# Fitting a minibinder to the strand edge of PqqD

An exposed β-strand edge poses a double problem: its backbone needs hydrogen-bond partners, while the greasy and charged side chains around it each need suitable neighbours. Here that edge belongs to the coenzyme PQQ biosynthesis protein PqqD from Chthonomonas, and its partner is an 87-residue minibinder.

Target: MSSNSLPLNAIPILSSYARLQQDRVTGKMVLVYPEGVLLLNETASAVLKLCDGYTDLATICSKLCEQYSASAESLIADVQAYLHRLHQRNLIIFEDEPPSSDQNRQ

Starting binder: SFNIEVKNLGEGKAFRIKVFKGGSSKPEETLKKLVEKIKAAKEPVVIIIEGETDEEAEEAFRFVKRILSENLSEEVLKAVKVYILIP

This is the structural model for those sequences.
Amino acid sequence: MSSNSLPLNAIPILSSYARLQQDRVTGKMVLVYPEGVLLLNETASAVLKLCDGYTDLATICSKLCEQYSASAESLIADVQAYLHRLHQRNLIIFEDEPPSSDQNRQ
Amino acid sequence: SFNIEVKNLGEGKAFRIKVFKGGSSKPEETLKKLVEKIKAAKEPVVIIIEGETDEEAEEAFRFVKRILSENLSEEVLKAVKVYILIP
Repeated sequence: MSSNSLPLNAIPILSSYARLQQDRVTGKMVLVYPEGVLLLNETASAVLKLCDGYTDLATICSKLCEQYSASAESLIADVQAYLHRLHQRNLIIFEDEPPSSDQNRQ
Repeated sequence: SFNIEVKNLGEGKAFRIKVFKGGSSKPEETLKKLVEKIKAAKEPVVIIIEGETDEEAEEAFRFVKRILSENLSEEVLKAVKVYILIP
């Protein structure tokens, strides 16, 4: 089993060289970065608007479930995979590592 | 090198470009045909690039932007939007 699933207490933030925008000509939500322009669907848009460095993945998914009346399990998996993919591209970073790995050895 | 496949997404104002490797490569000729359709359009044209990897999609993005800029006036080019779609 892959160990690259994002924990629900992860707090995502847009990388400083990626910018969320609405294209004025087409009205479409996009993520602009040096190598290209990503087209965002409604769900991706809503997720990225919440990547503010203060909202954890559990809260992001909870808000999306309310908005889209979607199955929570499938939505969580989709959001995890999407944010992980963006993180691999350095378009998303996470504030502080998940606390589960902080082992104290005094 | 890569190949592209252009599919009209309806109404002649939205096109999908799928990117793939292999075969005989003629992506510039394919795009020049699309350029003629863009010149005829009277509304914003949207081009959606889909690659199997992010790197393929980004390579295609640069290629498409270059061909369009070489074959369209600045005014027409402003009405053409090129996006990458992550699957």

The binder's fourth strand pairs with target Val37 and Leu39, and its second helix lies beside target Glu35 and Arg89. All mutations are in the binder. Every verdict on binding is a prediction from a modelled interface, with structures and outcomes alike computed rather than measured.

## Phe61Glu

Q: Phe61, on the binder's second helix, rests against target Gly36 and Val37. Is the Phe61Glu variant predicted to bind worse than the starting design?

A: Yes, far worse, and the start is kept. No reliable bound arrangement emerges, probably because a carboxylate is costly to bury where a ring covered nonpolar surface.

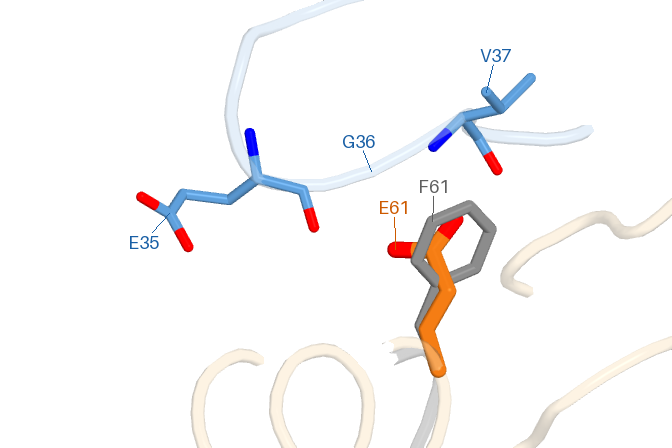
Phe61Glu laid onto the earlier pose, with the old side chain gray, the new one orange, and target Glu35, Gly36 and Val37 blue. These views use one predicted model apiece and draw its polar contacts as dashes; a bond that most other predictions lack is treated as absent in the text.

## Phe61Leu + Tyr83Leu + Leu85Val

Q: Phe61 covers target Gly36 and Val37. On the fourth strand, Tyr83 hydrogen-bonds to target Asp23 and Thr26 and contacts Lys28, Val30, Val37 and Leu39, while Leu85 grazes target Leu39. Could these mutations cost the binder some grip?

A: Yes, the predicted grip loosens greatly, leaving no dependable pose. Losing two aromatic rings may underfill the interface, though no single mutation can be blamed.

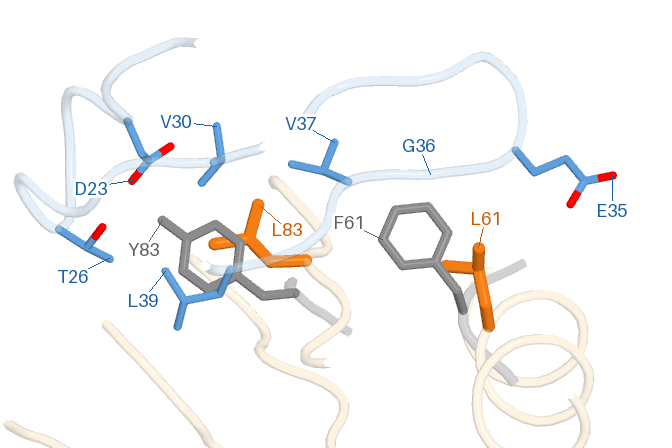
Tyr83Leu and Phe61Leu near target Asp23, Thr26, Gly36 and Val37.

## Lys81Arg

Q: Lys81, on the fourth strand, lies against target Asp23, Val25 and Thr26. Does Lys81Arg favour or disfavour binding?

A: It favours predicted binding and is carried forward. Arginine keeps those contacts and adds a salt bridge to target Asp23, which its broad guanidinium group probably reaches more easily.

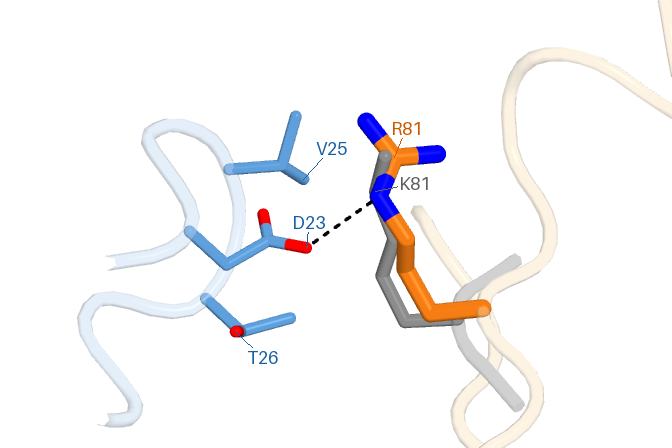
Lys81Arg beside target Asp23, Val25 and Thr26.

## Arg81Leu

Q: Arg81 now pairs with target Asp23 and touches Val25 and Thr26. Does Arg81Leu compromise binding?

A: Yes, modelled binding is severely compromised, and the binder cannot be placed with confidence. Leucine cannot form the salt bridge, which suggests that nonpolar contact alone is insufficient here.

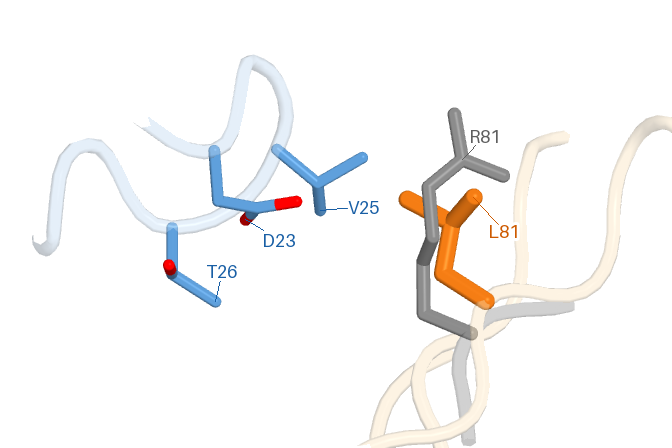
Arg81Leu beside target Asp23, Val25 and Thr26.

## Phe61Met + Arg81Trp + Tyr83Val

Q: Phe61 covers target Gly36, Arg81 pairs with target Asp23, and Tyr83 reaches target Val30, Val37 and Leu39. If built, would this variant beat the best design so far?

A: Probably not; it is predicted to fall far short, with no trustworthy pose. The salt bridge and both original rings go together, so their effects cannot be separated.

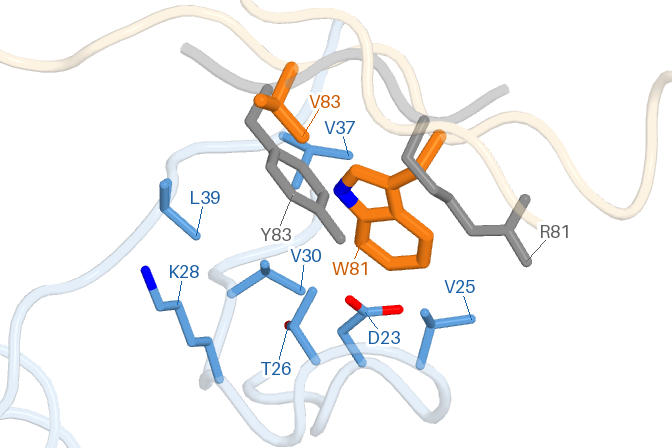
Tyr83Val and Arg81Trp near target Asp23, Val25, Val30 and Leu39.

## Tyr83Glu + Ile84Val + Ile86Gly

Q: Tyr83 covers the target's nonpolar patch, Ile84 makes backbone hydrogen bonds with target Val37 and Leu39, and Ile86, in the terminal loop, touches target Leu38 and Arg85. Is this variant a worse binder than the best design so far?

A: Yes, far worse in the prediction, which finds no settled complex. A charge on the patch and reduced packing around target Leu38 could both contribute.

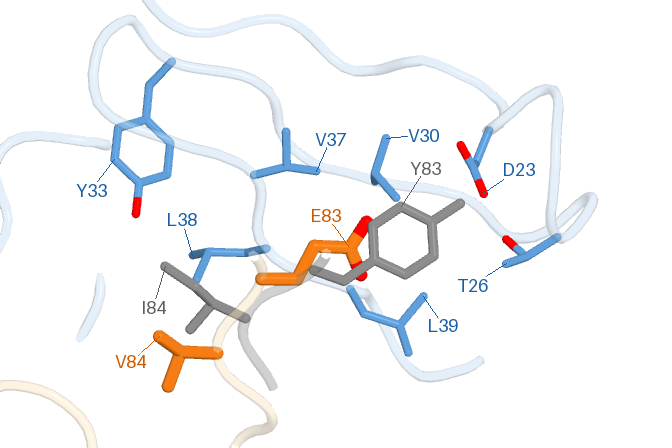
Tyr83Glu and Ile84Val near target Val30, Val37, Leu38 and Leu39.

## Phe61Asp

Q: The ring of Phe61 lies over target Gly36 and Val37. Could Phe61Asp weaken the binder's hold?

A: Yes, the computed hold weakens sharply, and no convincing pose remains. Like glutamate, aspartate probably suffers from losing the ring and bringing negative charge near target Glu35.

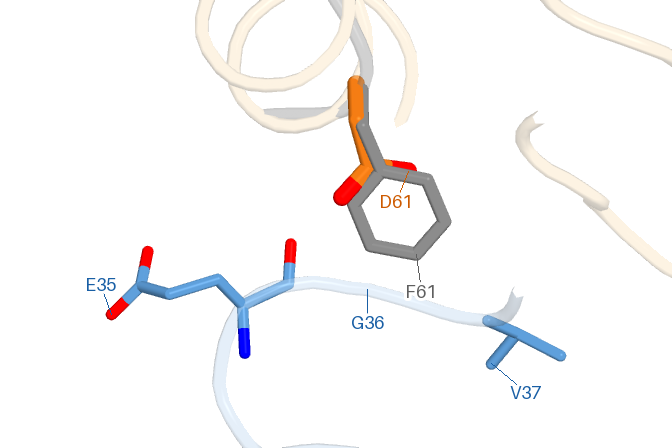
Phe61Asp laid onto the earlier pose, beside target Glu35, Gly36 and Val37.

## Val35Ala

Q: Val35, in the binder's first helix, makes no lasting target contact. Does Val35Ala help or hinder binding?

A: It is predicted to do neither and is not adopted. Alanine also stays clear of the target, which likely explains the indifference.

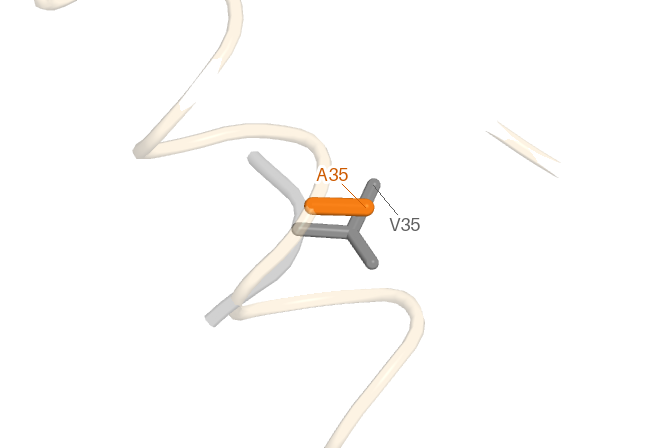
Val35Ala, with no target residue close enough to draw.

## Asp54Gln + Val82Lys + Ile84Tyr

Q: Asp54, on the second helix, forms a salt bridge with target Arg89, Val82 brushes target Val37, and Ile84 leans on target Leu38. Do these mutations compromise binding?

A: Yes, predicted binding drops steeply, with no reliable placement. The lost charge pair or crowding along the paired strands might be responsible.

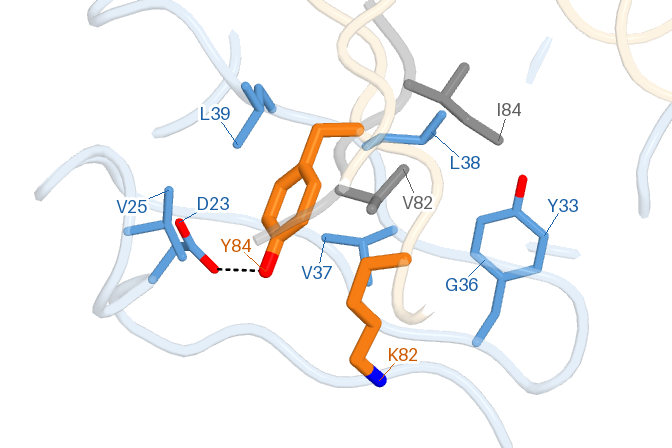
Ile84Tyr and Val82Lys near target Val37, Leu38 and Leu39.

## Ile86Met

Q: Ile86 contacts target Leu38 and Arg85. Assuming the Ile86Met variant were built, would it outbind the best design so far?

A: Most likely, yes: predicted binding improves, and Met86 is kept alongside Arg81. Methionine retains both contacts and adds Tyr82 and Leu86 on the target's helix, probably because its unbranched chain reaches farther.

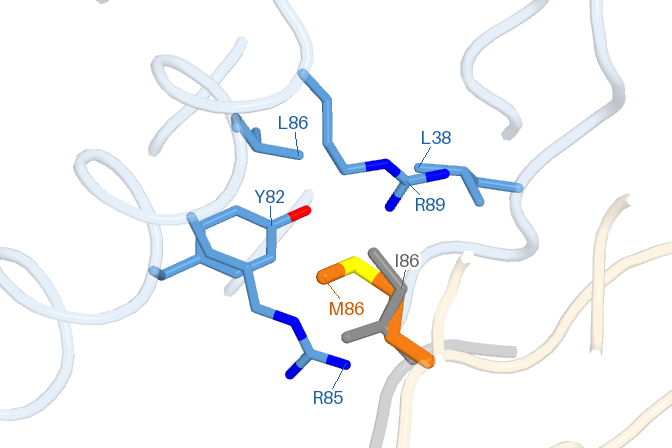
Ile86Met among target Leu38, Tyr82, Arg85 and Leu86.

## Arg81His + Tyr83Phe + Met86Gly

Q: Arg81 pairs with target Asp23, Tyr83 hydrogen-bonds to target Asp23 and Thr26, and Met86 nestles against the target's helix. Does this variant bind worse than the best design so far?

A: Yes, it is predicted to be far worse. The binder shifts: His81 touches only target Val25, and binder Pro87 loses its backbone hydrogen bond to target Arg85. Phe83 still covers the nonpolar patch, and Gly86 gains a backbone bond to target Leu39. The missing salt bridge and methionine packing are plausible causes, though neither is isolated.

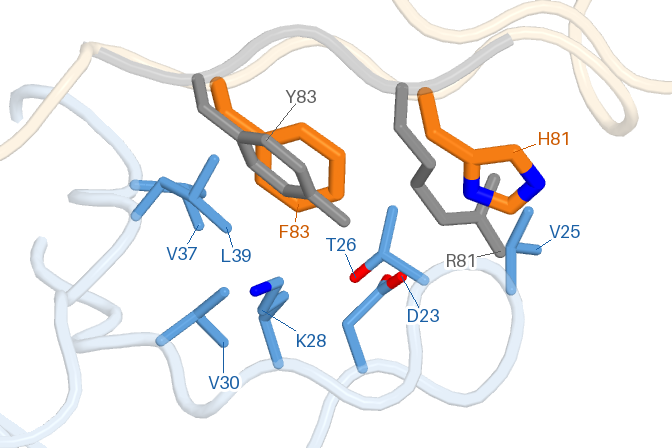
Tyr83Phe and Arg81His near target Asp23, Val25, Thr26 and Val37.

## Ala14Lys + Val46Met + Tyr83Phe

Q: Ala14, on the second strand, has no stable target contact. Val46, on the third, now only grazes target Thr26, and Tyr83 hydrogen-bonds to target Asp23 and Thr26. Could these mutations cost some grip?

A: No, the predicted grip tightens, and all three are carried forward. Met46 lies against target Lys28, Phe83 contacts target Asp23, Thr26, Val30, Val37 and Leu39, and Lys14 finds no steady partner. The tyrosine hydroxyl appears dispensable in this combination, but no one mutation can claim the gain.

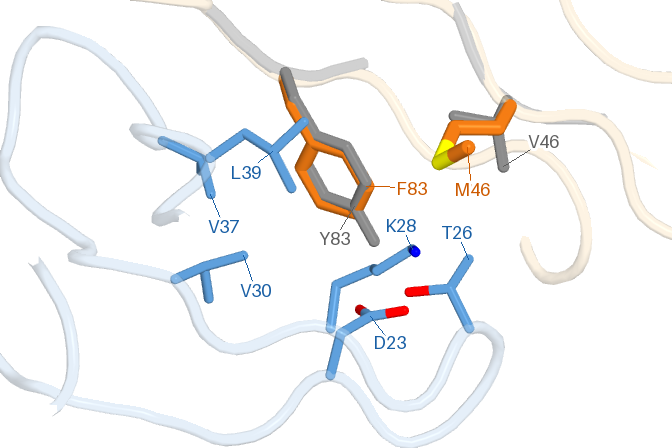
Tyr83Phe and Val46Met near target Thr26, Lys28, Val30 and Leu39.

## Glu43Asn + Ala57Gly + Lys65Glu

Q: Glu43 sits in a binder loop, Ala57 and Lys65 in the second helix, and none consistently touches the target. Do these mutations favour or disfavour binding?

A: They strongly disfavour predicted binding, leaving no credible pose. The contacts do not explain this, although glycine might destabilise the helix carrying Phe61.

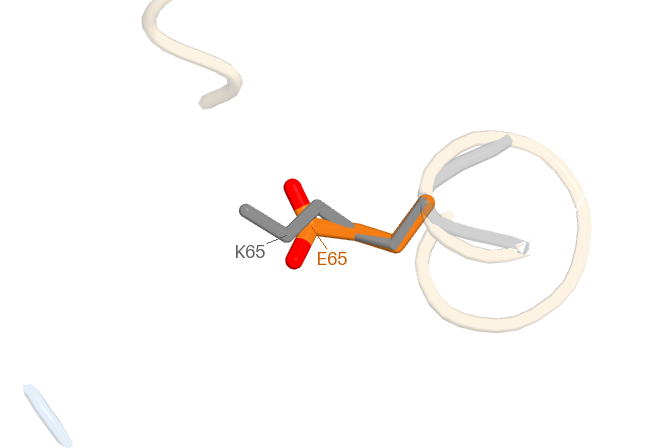
Lys65Glu laid onto the earlier pose, with no target residue close enough to draw.

## Glu58Lys

Q: Glu58, on the second helix, hydrogen-bonds to target Tyr33 and pairs with target Arg89, but sits near the like-charged target Glu35. Does Glu58Lys compromise binding?

A: Yes, computed binding is weaker. Lys58 touches only target Glu35, and binder Arg62 loses its salt bridge to that residue. The lost polar bonds apparently outweigh both the relieved repulsion and a new contact between Met86 and target Arg89.

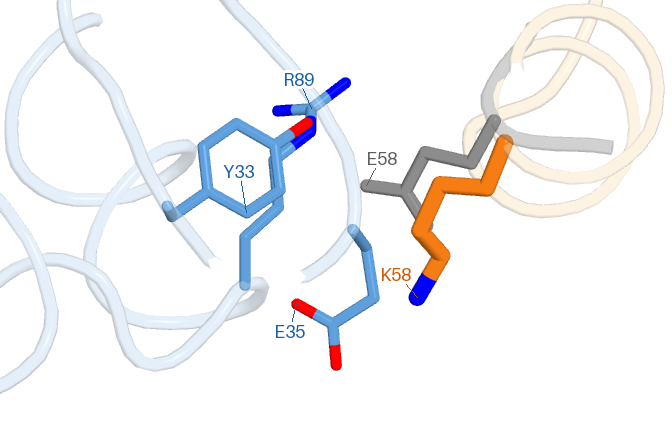
Glu58Lys beside target Tyr33, Glu35 and Arg89.

## Ile67Val

Q: Ile67, also on the second helix, has no persistent target contact. If made, would the Ile67Val variant beat the best design so far?

A: Probably not; they are predicted to be about even, so isoleucine stays. Valine likewise makes no steady contact, so the missing methyl group presumably matters little.

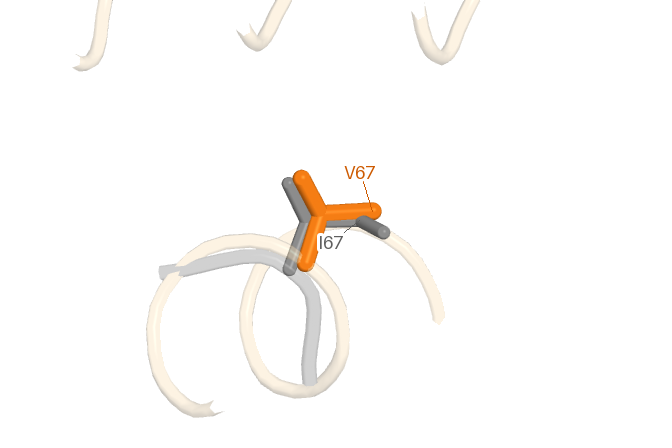
Ile67Val, with no target residue near enough to show.

## Met86Pro

Q: Met86 touches target Leu38, Tyr82, Arg85 and Leu86. Is the Met86Pro variant worse at binding than the best design so far?

A: Yes, far worse as modelled, and it docks differently. Proline keeps the three helix contacts and makes a backbone hydrogen bond to target Arg85, but loses target Leu38. Its short, rigid ring may be unable to span strand and helix.

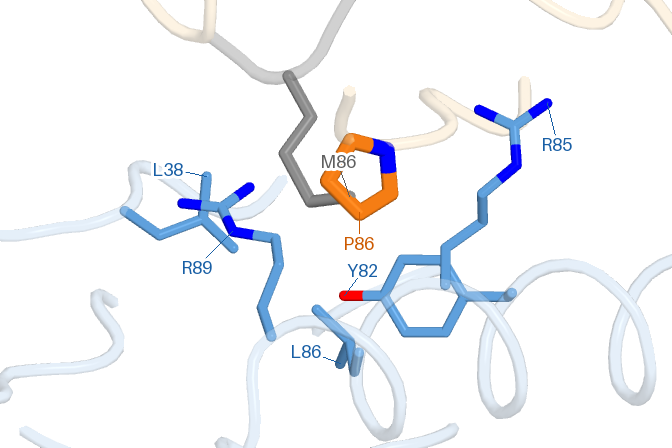
Met86Pro among target Leu38, Tyr82, Arg85 and Leu86.

## Glu58Ile + Arg81Glu + Val82Ala

Q: Glu58 engages target Tyr33 and Arg89, Arg81 pairs with target Asp23, and Val82 skims target Val37. Could these mutations loosen the binder's grip?

A: Yes, the expected grip is far looser, with no well-defined complex. Removing two salt bridges and setting an acid beside target Asp23 probably contribute, in unknown shares.

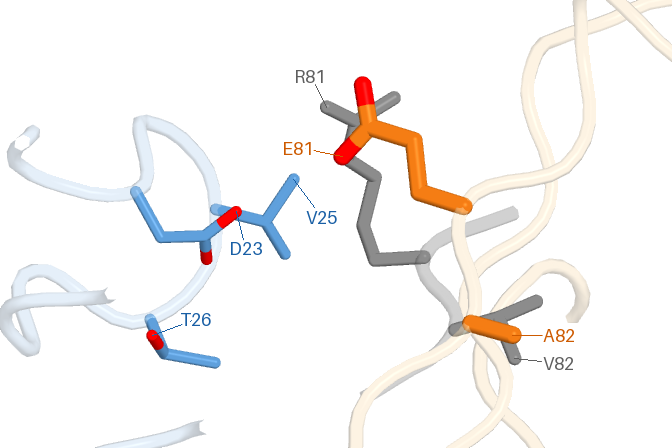
Arg81Glu and Val82Ala near target Asp23, Val25 and Thr26.

## What this target wants

The best design overall carries Ala14Lys + Val46Met + Lys81Arg + Tyr83Phe + Ile86Met. Its interface is confidently modelled, and it is predicted to bind far better than the start.

Final binder: SFNIEVKNLGEGKKFRIKVFKGGSSKPEETLKKLVEKIKAAKEPVMIIIEGETDEEAEEAFRFVKRILSENLSEEVLKAVRVFILMP

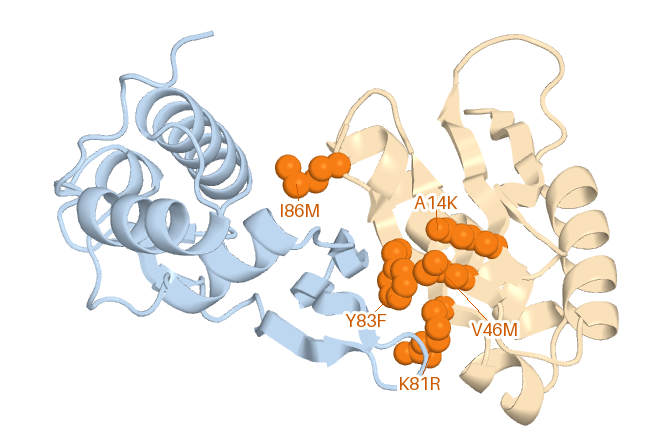
The final complex, with the target pale blue, the binder pale orange, and side chains that differ from the start as orange spheres.

The predictions favour a binder strand that pairs through Ile84 with target Val37 and Leu39, flanked by nonpolar side chains: Phe61 over target Gly36 and Val37, an aromatic ring at 83 on target Val30, Val37 and Leu39, and a flexible methionine at 86 between target Leu38 and the target's helix. Met46 against target Lys28 is favoured only as part of a combination.

Around this core they favour matched charges: Arg81 with target Asp23, Asp54 with target Arg85 and Arg89, Glu58 with target Arg89, and Arg62 with target Glu35. They argue against acids at binder position 61, leucine at 81, lysine at 58 and proline at 86. Less certainly, since these came with other mutations, they also disfavour non-aromatic residues at 83 and glycine at 57 or 86.